# Designing a minibinder against Csm2

The target is the CRISPR system Cms protein Csm2 from Clostridia.

Target sequence: MSDWKKQLQGYKDKQGNRNQPHQGKRDKNDMGYQRYTTPGLPDGYLSKGYFDDQGCLLEILLTETASKIAKSFGSNMNNSQLRRFYGHAKTAEKSYAFSGDERKFINDIKALDSFVAEAKGKDKVPQIFYDFINVNVAKANSLKDIKQGFLPHFQAVVAYFTYHYPKSK

Starting minibinder: GLEEIIAEYDRKQQILSNVEAEVEDDADELADLEEENAGGEDKEKIRQIKLEIKKKLKEITELKKQIEDLVAEKKEWKRRQ

Predicted complex (target, then binder):
């Protein structure tokens, strides 16, 4: 019985592809003009971070912006992949609650960048999802950013994706 | 020690998350196959997926128990400090 479970865990043991820097192509595209690499993300998305002047999460990130981003992922976005990425982030949060290790938590969230590069390279996710993760990881620099900004925003995006694409696998 | 308990908790939580996602995927595939399969050609595949789901649900139950045990282990470690 336990041997069957080891078999199912095989994909977990295929080595974390913390994939190397996403490639010189991306870096070459960043030679001072990368604005055109985020079609489908709102203009100025996260330009001022997650929070208003009062330090509260911008309401639009739980509502209109989350819905628009989720719809932009399109029918080519796989719900299974979306659940995997959100699940990774939530697991990191649970582990942080257990350990108190803030540095590891931030690094676990930053690792989404390499996971999404791998998924994009395997054609498992659309470009807009890759860009969504990249922008958010770049902003995820503190406990507050992650726990009060990124995670609630990402959860809303996941919820709206189900709303927009209820038959996605 | 504490570091080992924390590392094992992290590992178990990651495995649990992945198996839960797999069950969702299998359930979606099963629903699609059952909707389409009036002719019985996929009968064996449907049976295999049902068996996989049952096996994974048992694994989830065991993982949750192991995680509960780690929570208790950490509590005992703290008490002995």
């Amino acid at each position: 019985m336990s041997d069957w479970k080891k078999q199912l865990q095989g994909y977990k043991d295929k080595q974390g592809n913390r994939n190397q820097p996403h490639q010189g192509k991306r870096d070459k595209n960043d030679m001072g003009y990368q604005r055109y690499t985020t079609p489908g993300l709102p203009d100025g998305y996260l330009s001022k971070g997650y929070f208003d002047d009062q330090g509260c999460l911008l309401e639009i990130l739980l509502t209109e912006t989350a819905s628009k981003i989720a719809k932009s992922f399109g029918s080519n976005m796989n719900n299974s992949q979306l659940r995997r990425f959100y699940g990774h982030a939530k697991t990191a949060e649970k582990s942080y609650a257990f350990s108190g290790d803030e540095r590891k938590f931030i690094n676990d969230i930053k690792a989404l960048d390499s996971f999404v590069a791998e998924a994009k390279g395997k054609d498992k996710v659309p470009q807009i999802f890759y860009d969504f993760i990249n922008v958010n990881v770049a902003k995820a620099n503190s406990l507050k950013d992650i726990k009060q900004g990124f995670l609630p925003h990402f959860q809303a995006v996941v919820a709206y994706f189900t709303y927009h694409y209820p038959k996605s696998k | 020690g504490l570091e080992e308990i924390i590392a094992e908790y992290d590992r178990k939580q990651q495995i649990l998350s992945n198996v839960e996602a797999e069950v969702e995927d299998d359930a979606d595939e099963l629903a699609d196959l059952e909707e389409e399969n009036a002719g019985g050609e996929d009968k064996e595949k449907i049976r295999q997926i049902k068996l996989e789901i049952k096996k994974k649900l048992k694994e989830i139950t065991e993982l949750k128990k192991q995680i509960e045990d780690l929570v208790a282990e950490k509590k005992e470690w703290k008490r002995r400090q």

Every structure and every change in binding described here is a prediction, not a measurement.

1. The swaps Q13Y and I15H, both in the binder's first helix, are predicted to diminish binding sharply. Binder Q13 only grazes target T91 and K94, and binder I15 makes no lasting contact. The variant cannot be placed reliably on the target, so the contacts do not explain the loss or show which swap causes it. The starting design remains the baseline.

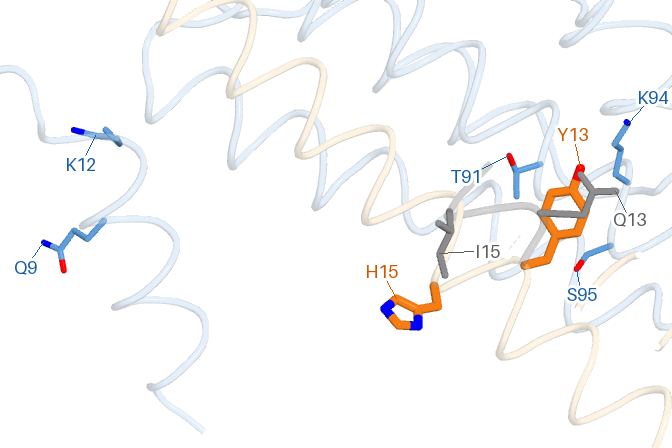
Q13Y and I15H near target T91, K94 and S95, with old side chains in gray, new ones in orange and target residues in blue. Throughout, dashed lines are the polar contacts of just the one model drawn; the text follows the consensus of the predictions, so the two can differ.

2. With I6E, computed binding goes far down. Binder I6, early in the first helix, rests against target F98 and S99, whereas the glutamate variant has no dependable bound position. A charged group is probably a poor replacement for hydrocarbon beside an aromatic ring, because shielding it from water is costly. The swap is dropped.

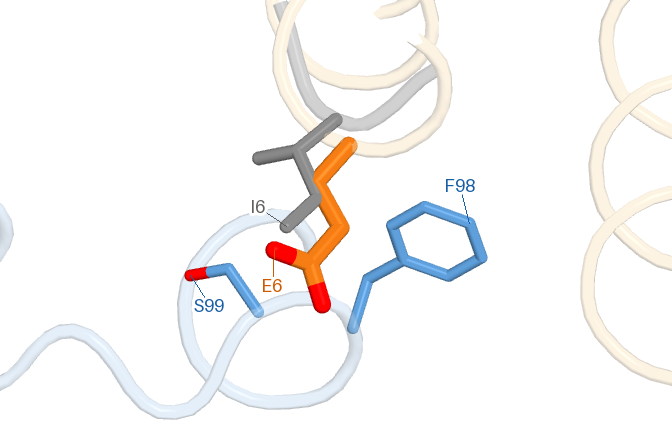
I6E beside target F98 and S99.

3. I6Y, at the same position, is predicted to boost binding. The tyrosine lies against target F98 and S99, as the isoleucine did, and the binder shifts on the target. Since the partners are unchanged, the gain may come from a better fit of the broad aromatic ring against this patch. I6Y joins the baseline.

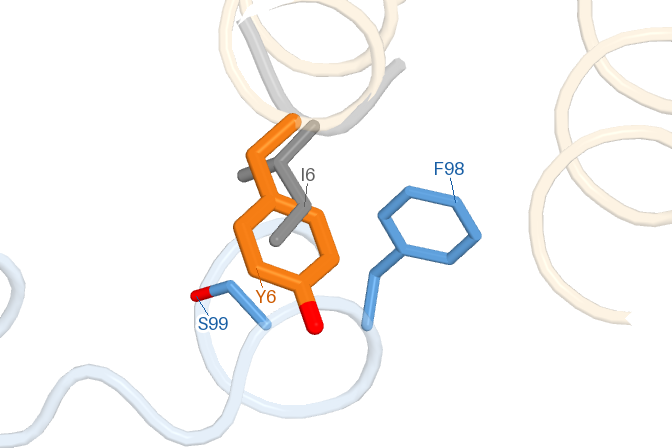
I6Y beside target F98 and S99.

4. Farther along the first helix, E22D and D32E are together computed to be favorable. Binder E22 only brushes target R84, but the shorter D22 forms a salt bridge with it, a close pairing of opposite charges. Meanwhile, binder position 32 gives up its salt bridge to target K169, and the binder repositions. The new bridge may be worth more than the old, although this round alone cannot separate the swaps. Both are carried forward.

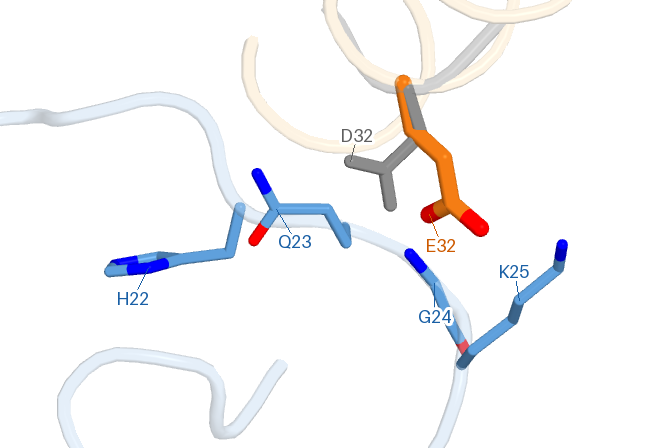
D32E near target H22, Q23, G24 and K25, with the old binder laid onto the new pose.

5. D25N with E34F is computed to be strongly unfavorable. In the baseline, binder D25 hydrogen-bonds to target S80 and forms salt bridges with target R83 and R84, while binder E34 has no regular partner. No trustworthy complex emerges for the variant. Losing the charge that faces those arginines is a plausible cause, but the new phenylalanine could also contribute. Neither swap is kept.

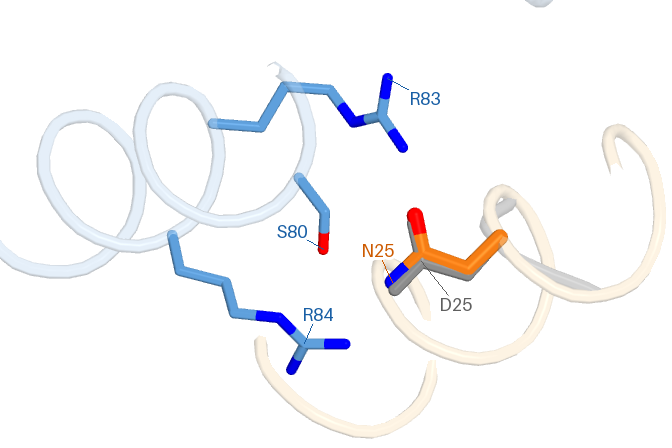
D25N with target S80, R83 and R84, the variant overlaid on the earlier design's pose.

6. The pair E20T and D22W is predicted to diminish binding. Binder position 20 has no consistent contact before or after. At binder position 22, tryptophan trades the salt bridge with target R84 for a glancing touch on target K14, and the binder moves. The bulky ring seems a poor substitute for the charge pair, though its effect is not isolated. The baseline stands.

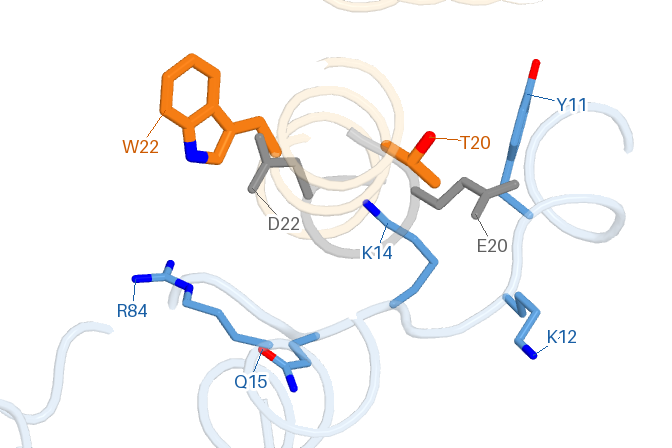
D22W and E20T with target Y11, K12, K14, Q15 and R84.

7. When D10E accompanies D22Y, computed binding goes down steeply. Binder D10 hydrogen-bonds to target S95 and pairs with target K104, close to the like charge of target D108. The longer E10 keeps these neighbors and the salt bridge but loses the hydrogen bond. Binder Y22 gives up the bridge to target R84, and binder A21 also stops leaning on that arginine. Either set of losses could matter, and both swaps are discarded.

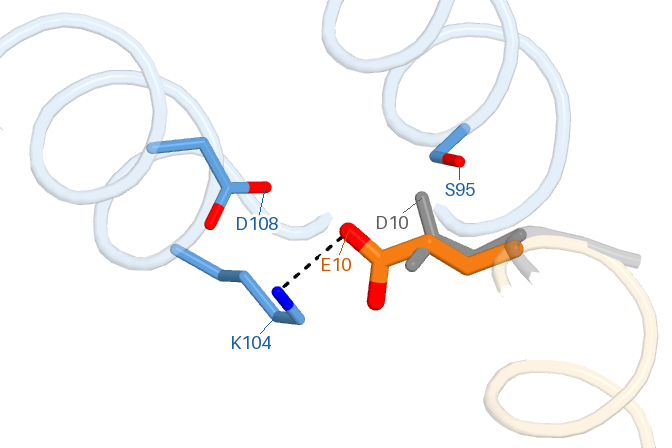
D10E among target S95, K104 and D108.

8. This round combines D10E with E24D, and the result is computed to be strongly unfavorable. Binder position 24 goes from skimming target R83 to lying against it with a salt bridge, while binder E10 again lacks the hydrogen bond to target S95. Suspicion falls on D10E, which this round shares with the previous one, although it has not been tested alone. An added salt bridge does not guarantee a better design, and the baseline is unchanged.

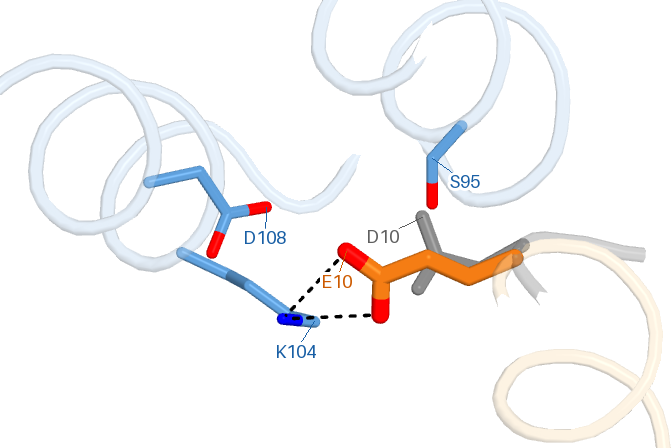
D10E in this variant, with target S95, K104 and D108.

9. A31G in the first helix and K64T in the second are predicted to diminish binding greatly. Neither original residue holds a steady contact with the target, and the variant has no reliable placement, so contacts offer no explanation. Glycine and threonine both favor helices less than the residues they replace, which might weaken the binder's fold. The pair is set aside.

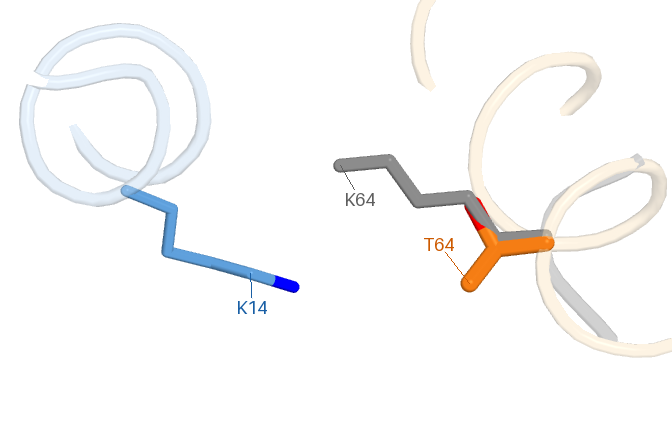
K64T and target K14, with the variant superimposed on the earlier design's pose.

10. With K64R alone, computed binding goes down. The arginine preserves the positive charge and lightly touches target Y11, where the lysine had no lasting contact. That small difference does not account for the decline. The binder keeps K64.

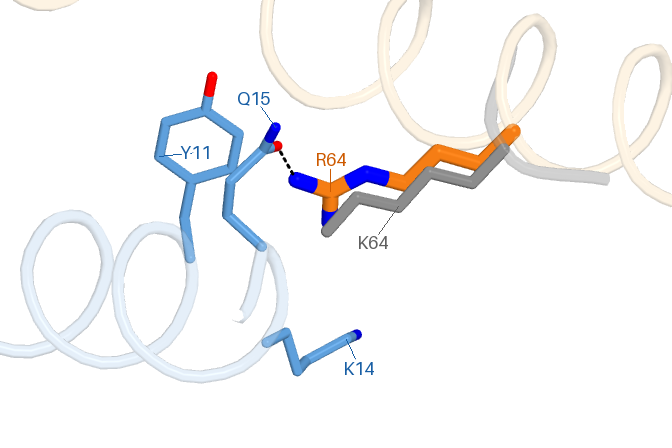
K64R with target Y11, K14 and Q15.

11. E32D restores the starting residue at that position and leaves computed binding about the same. Binder D32 regains the salt bridge to target K169, the last residue of the chain shown, where flexibility and exposure to water may make a charge pair worth little. Because this undoes half of round 4 at no clear cost, it points to E22D as the source of that gain. The baseline retains E32.

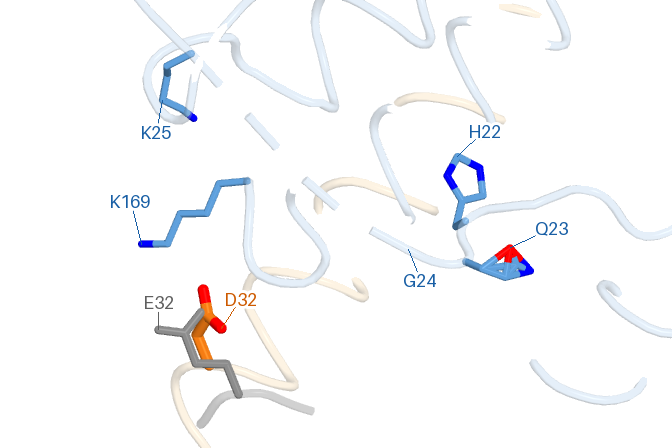
E32D with target K169 and the stretch from H22 to K25.

12. Together, Y6E and D22A are computed to be highly unfavorable. They remove the ring that meets target F98 and S99 and the charge that pairs with target R84, and no dependable complex is found. The blame cannot be divided, but the result agrees with round 2, which also put glutamate at binder position 6. Neither swap is adopted.

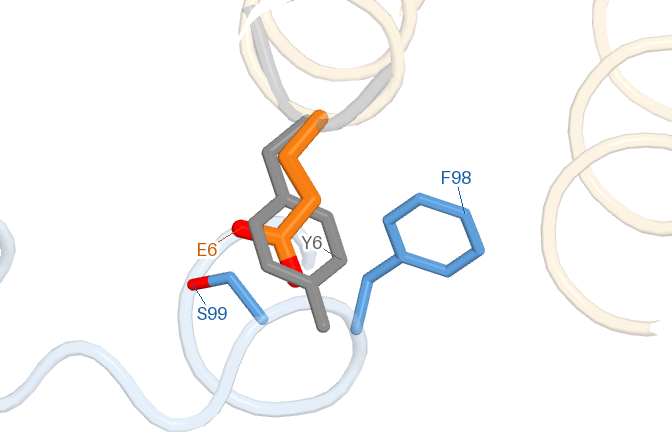
Y6E beside target F98 and S99, with the variant laid onto the earlier design's pose.

13. Pairing E32D with V71L is predicted to diminish binding severely. Binder V71 reaches from the second helix to target F98, while binder E32 has no steady partner; the variant's own contacts are too uncertain to read. Since E32D alone was neutral, V71L is the likely cause. The larger leucine may crowd the binder side chains gathered around target F98. The baseline holds.

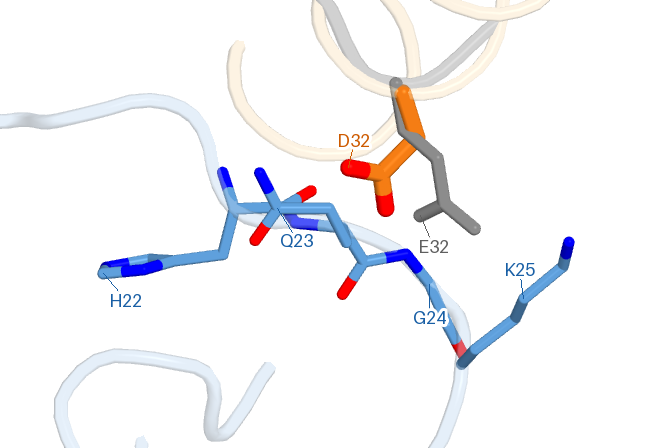
E32D near target H22, Q23, G24 and K25, with the variant overlaid on the earlier design's pose.

14. Q14F and S17F, about a turn apart in the first helix, are predicted to boost binding greatly. Binder Q14 rested only on target T91, whereas F14 covers target H88, T91 and A92. Binder S17 scarcely reached target G87 and T91, whereas F17 lies across target R84, G87, H88 and T91. The target's small glycine and alanine probably leave room for large rings to settle against its helix. As the binder shifts, the backbone of its A21 gains a hydrogen bond to target R84, while its D25 and D28 lose salt bridges to target R83. Both swaps enter the baseline.

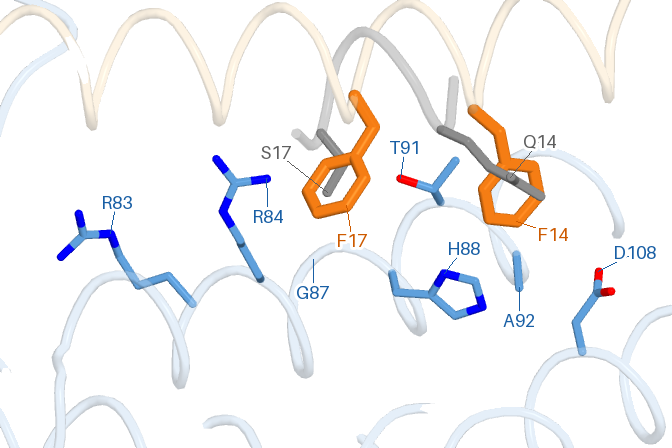
Q14F and S17F with target R84, G87, H88, T91 and A92.

15. F17D sends computed binding far down. The ring spanning target R84, G87, H88 and T91 gives way to a short, charged side chain, and the variant finds no reliable position. Even with a target arginine nearby, this spot appears to need broad nonpolar contact more than another acid. Binder F17 stays.

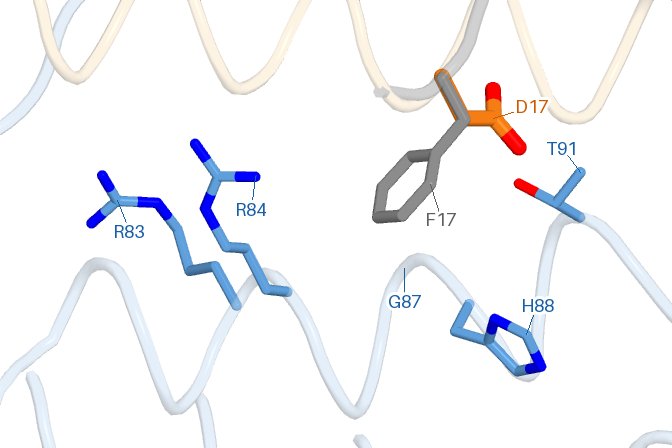
F17D with target R83, R84, G87, H88 and T91, the variant superimposed on the earlier design's pose.

16. F14S is computed to be strongly unfavorable. Where the ring covered target H88, T91 and A92, serine only grazes T91. The binder also shifts, separating its Q13 from target K94 and its F17 from target T91. This suggests that binder F14 both supplies contact and helps seat its neighbors, so it is retained.

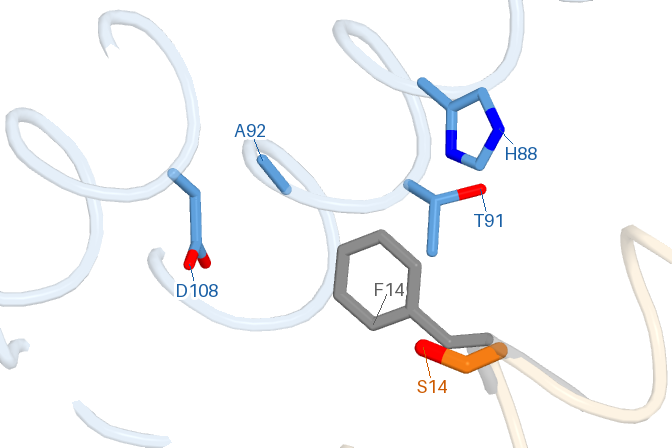
F14S with target H88, T91, A92 and D108.

17. With I5L, computed binding is essentially unchanged. Near the start of the first helix, both isoleucine and leucine sit against target F98. They are alike in size and nonpolar character, and the position apparently tolerates their different branching. The baseline keeps I5.

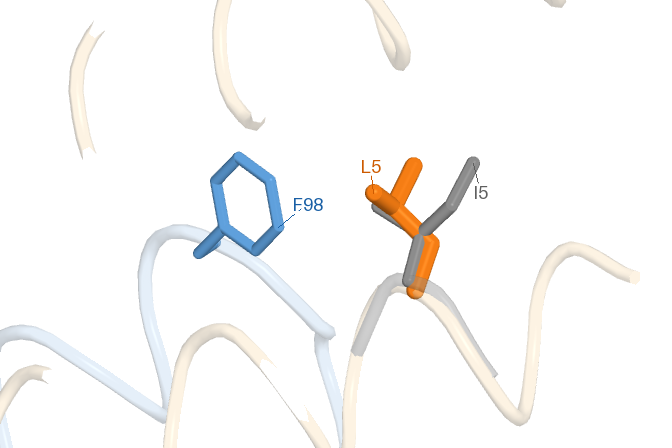
I5L beside target F98.

The best design overall is the one from round 14. It carries I6Y, Q14F, S17F, E22D and D32E, is predicted to bind far better than the start, and has a confidently modelled interface.

Final minibinder: GLEEIYAEYDRKQFILFNVEADVEDDADELAELEEENAGGEDKEKIRQIKLEIKKKLKEITELKKQIEDLVAEKKEWKRRQ

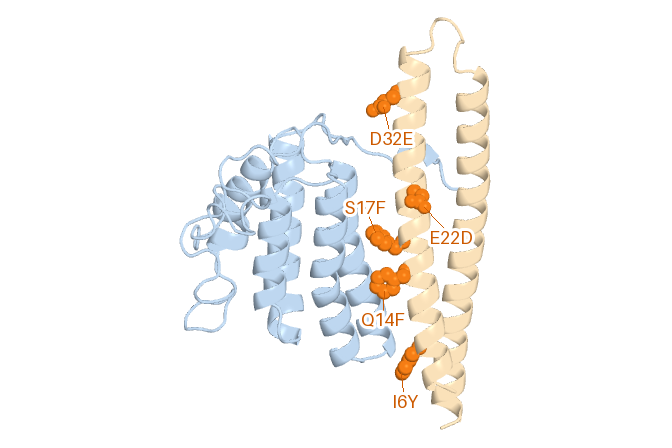
The whole final complex, with the target in pale blue, the binder in pale orange and side chains that differ from the start as orange spheres.

The predictions favor a binder whose first helix presents large nonpolar side chains to the middle of the site. Binder F14 and F17 cover the target surface around G87, H88, T91 and A92, and a small polar or charged replacement at either is computed to be very costly. Around target F98, they favor a nonpolar and aromatic cluster of binder I5, Y6, Y9 and V71, with binder K74 hydrogen-bonding to the target backbone. Tyrosine is preferred to isoleucine at binder position 6, and leucine is tolerated at position 5 but apparently not at 71.

At the other end of the site, the favored design meets the target's arginines with acids. Binder D22 and D25 pair with target R84, D25 also hydrogen-bonds to target S80, and binder E24 pairs with target R83. Length seems to matter along with charge: aspartate looks preferable to glutamate at binder position 22, and also at position 10, which engages target S95 and K104. The evidence for binder positions 10 and 25 comes only from paired swaps.

The predictions argue against putting an acid at binder position 6 or 17, shrinking F14, or removing the charges facing target R84. They also counsel caution with helix-weakening residues away from the interface, and with assuming that any extra salt bridge will help.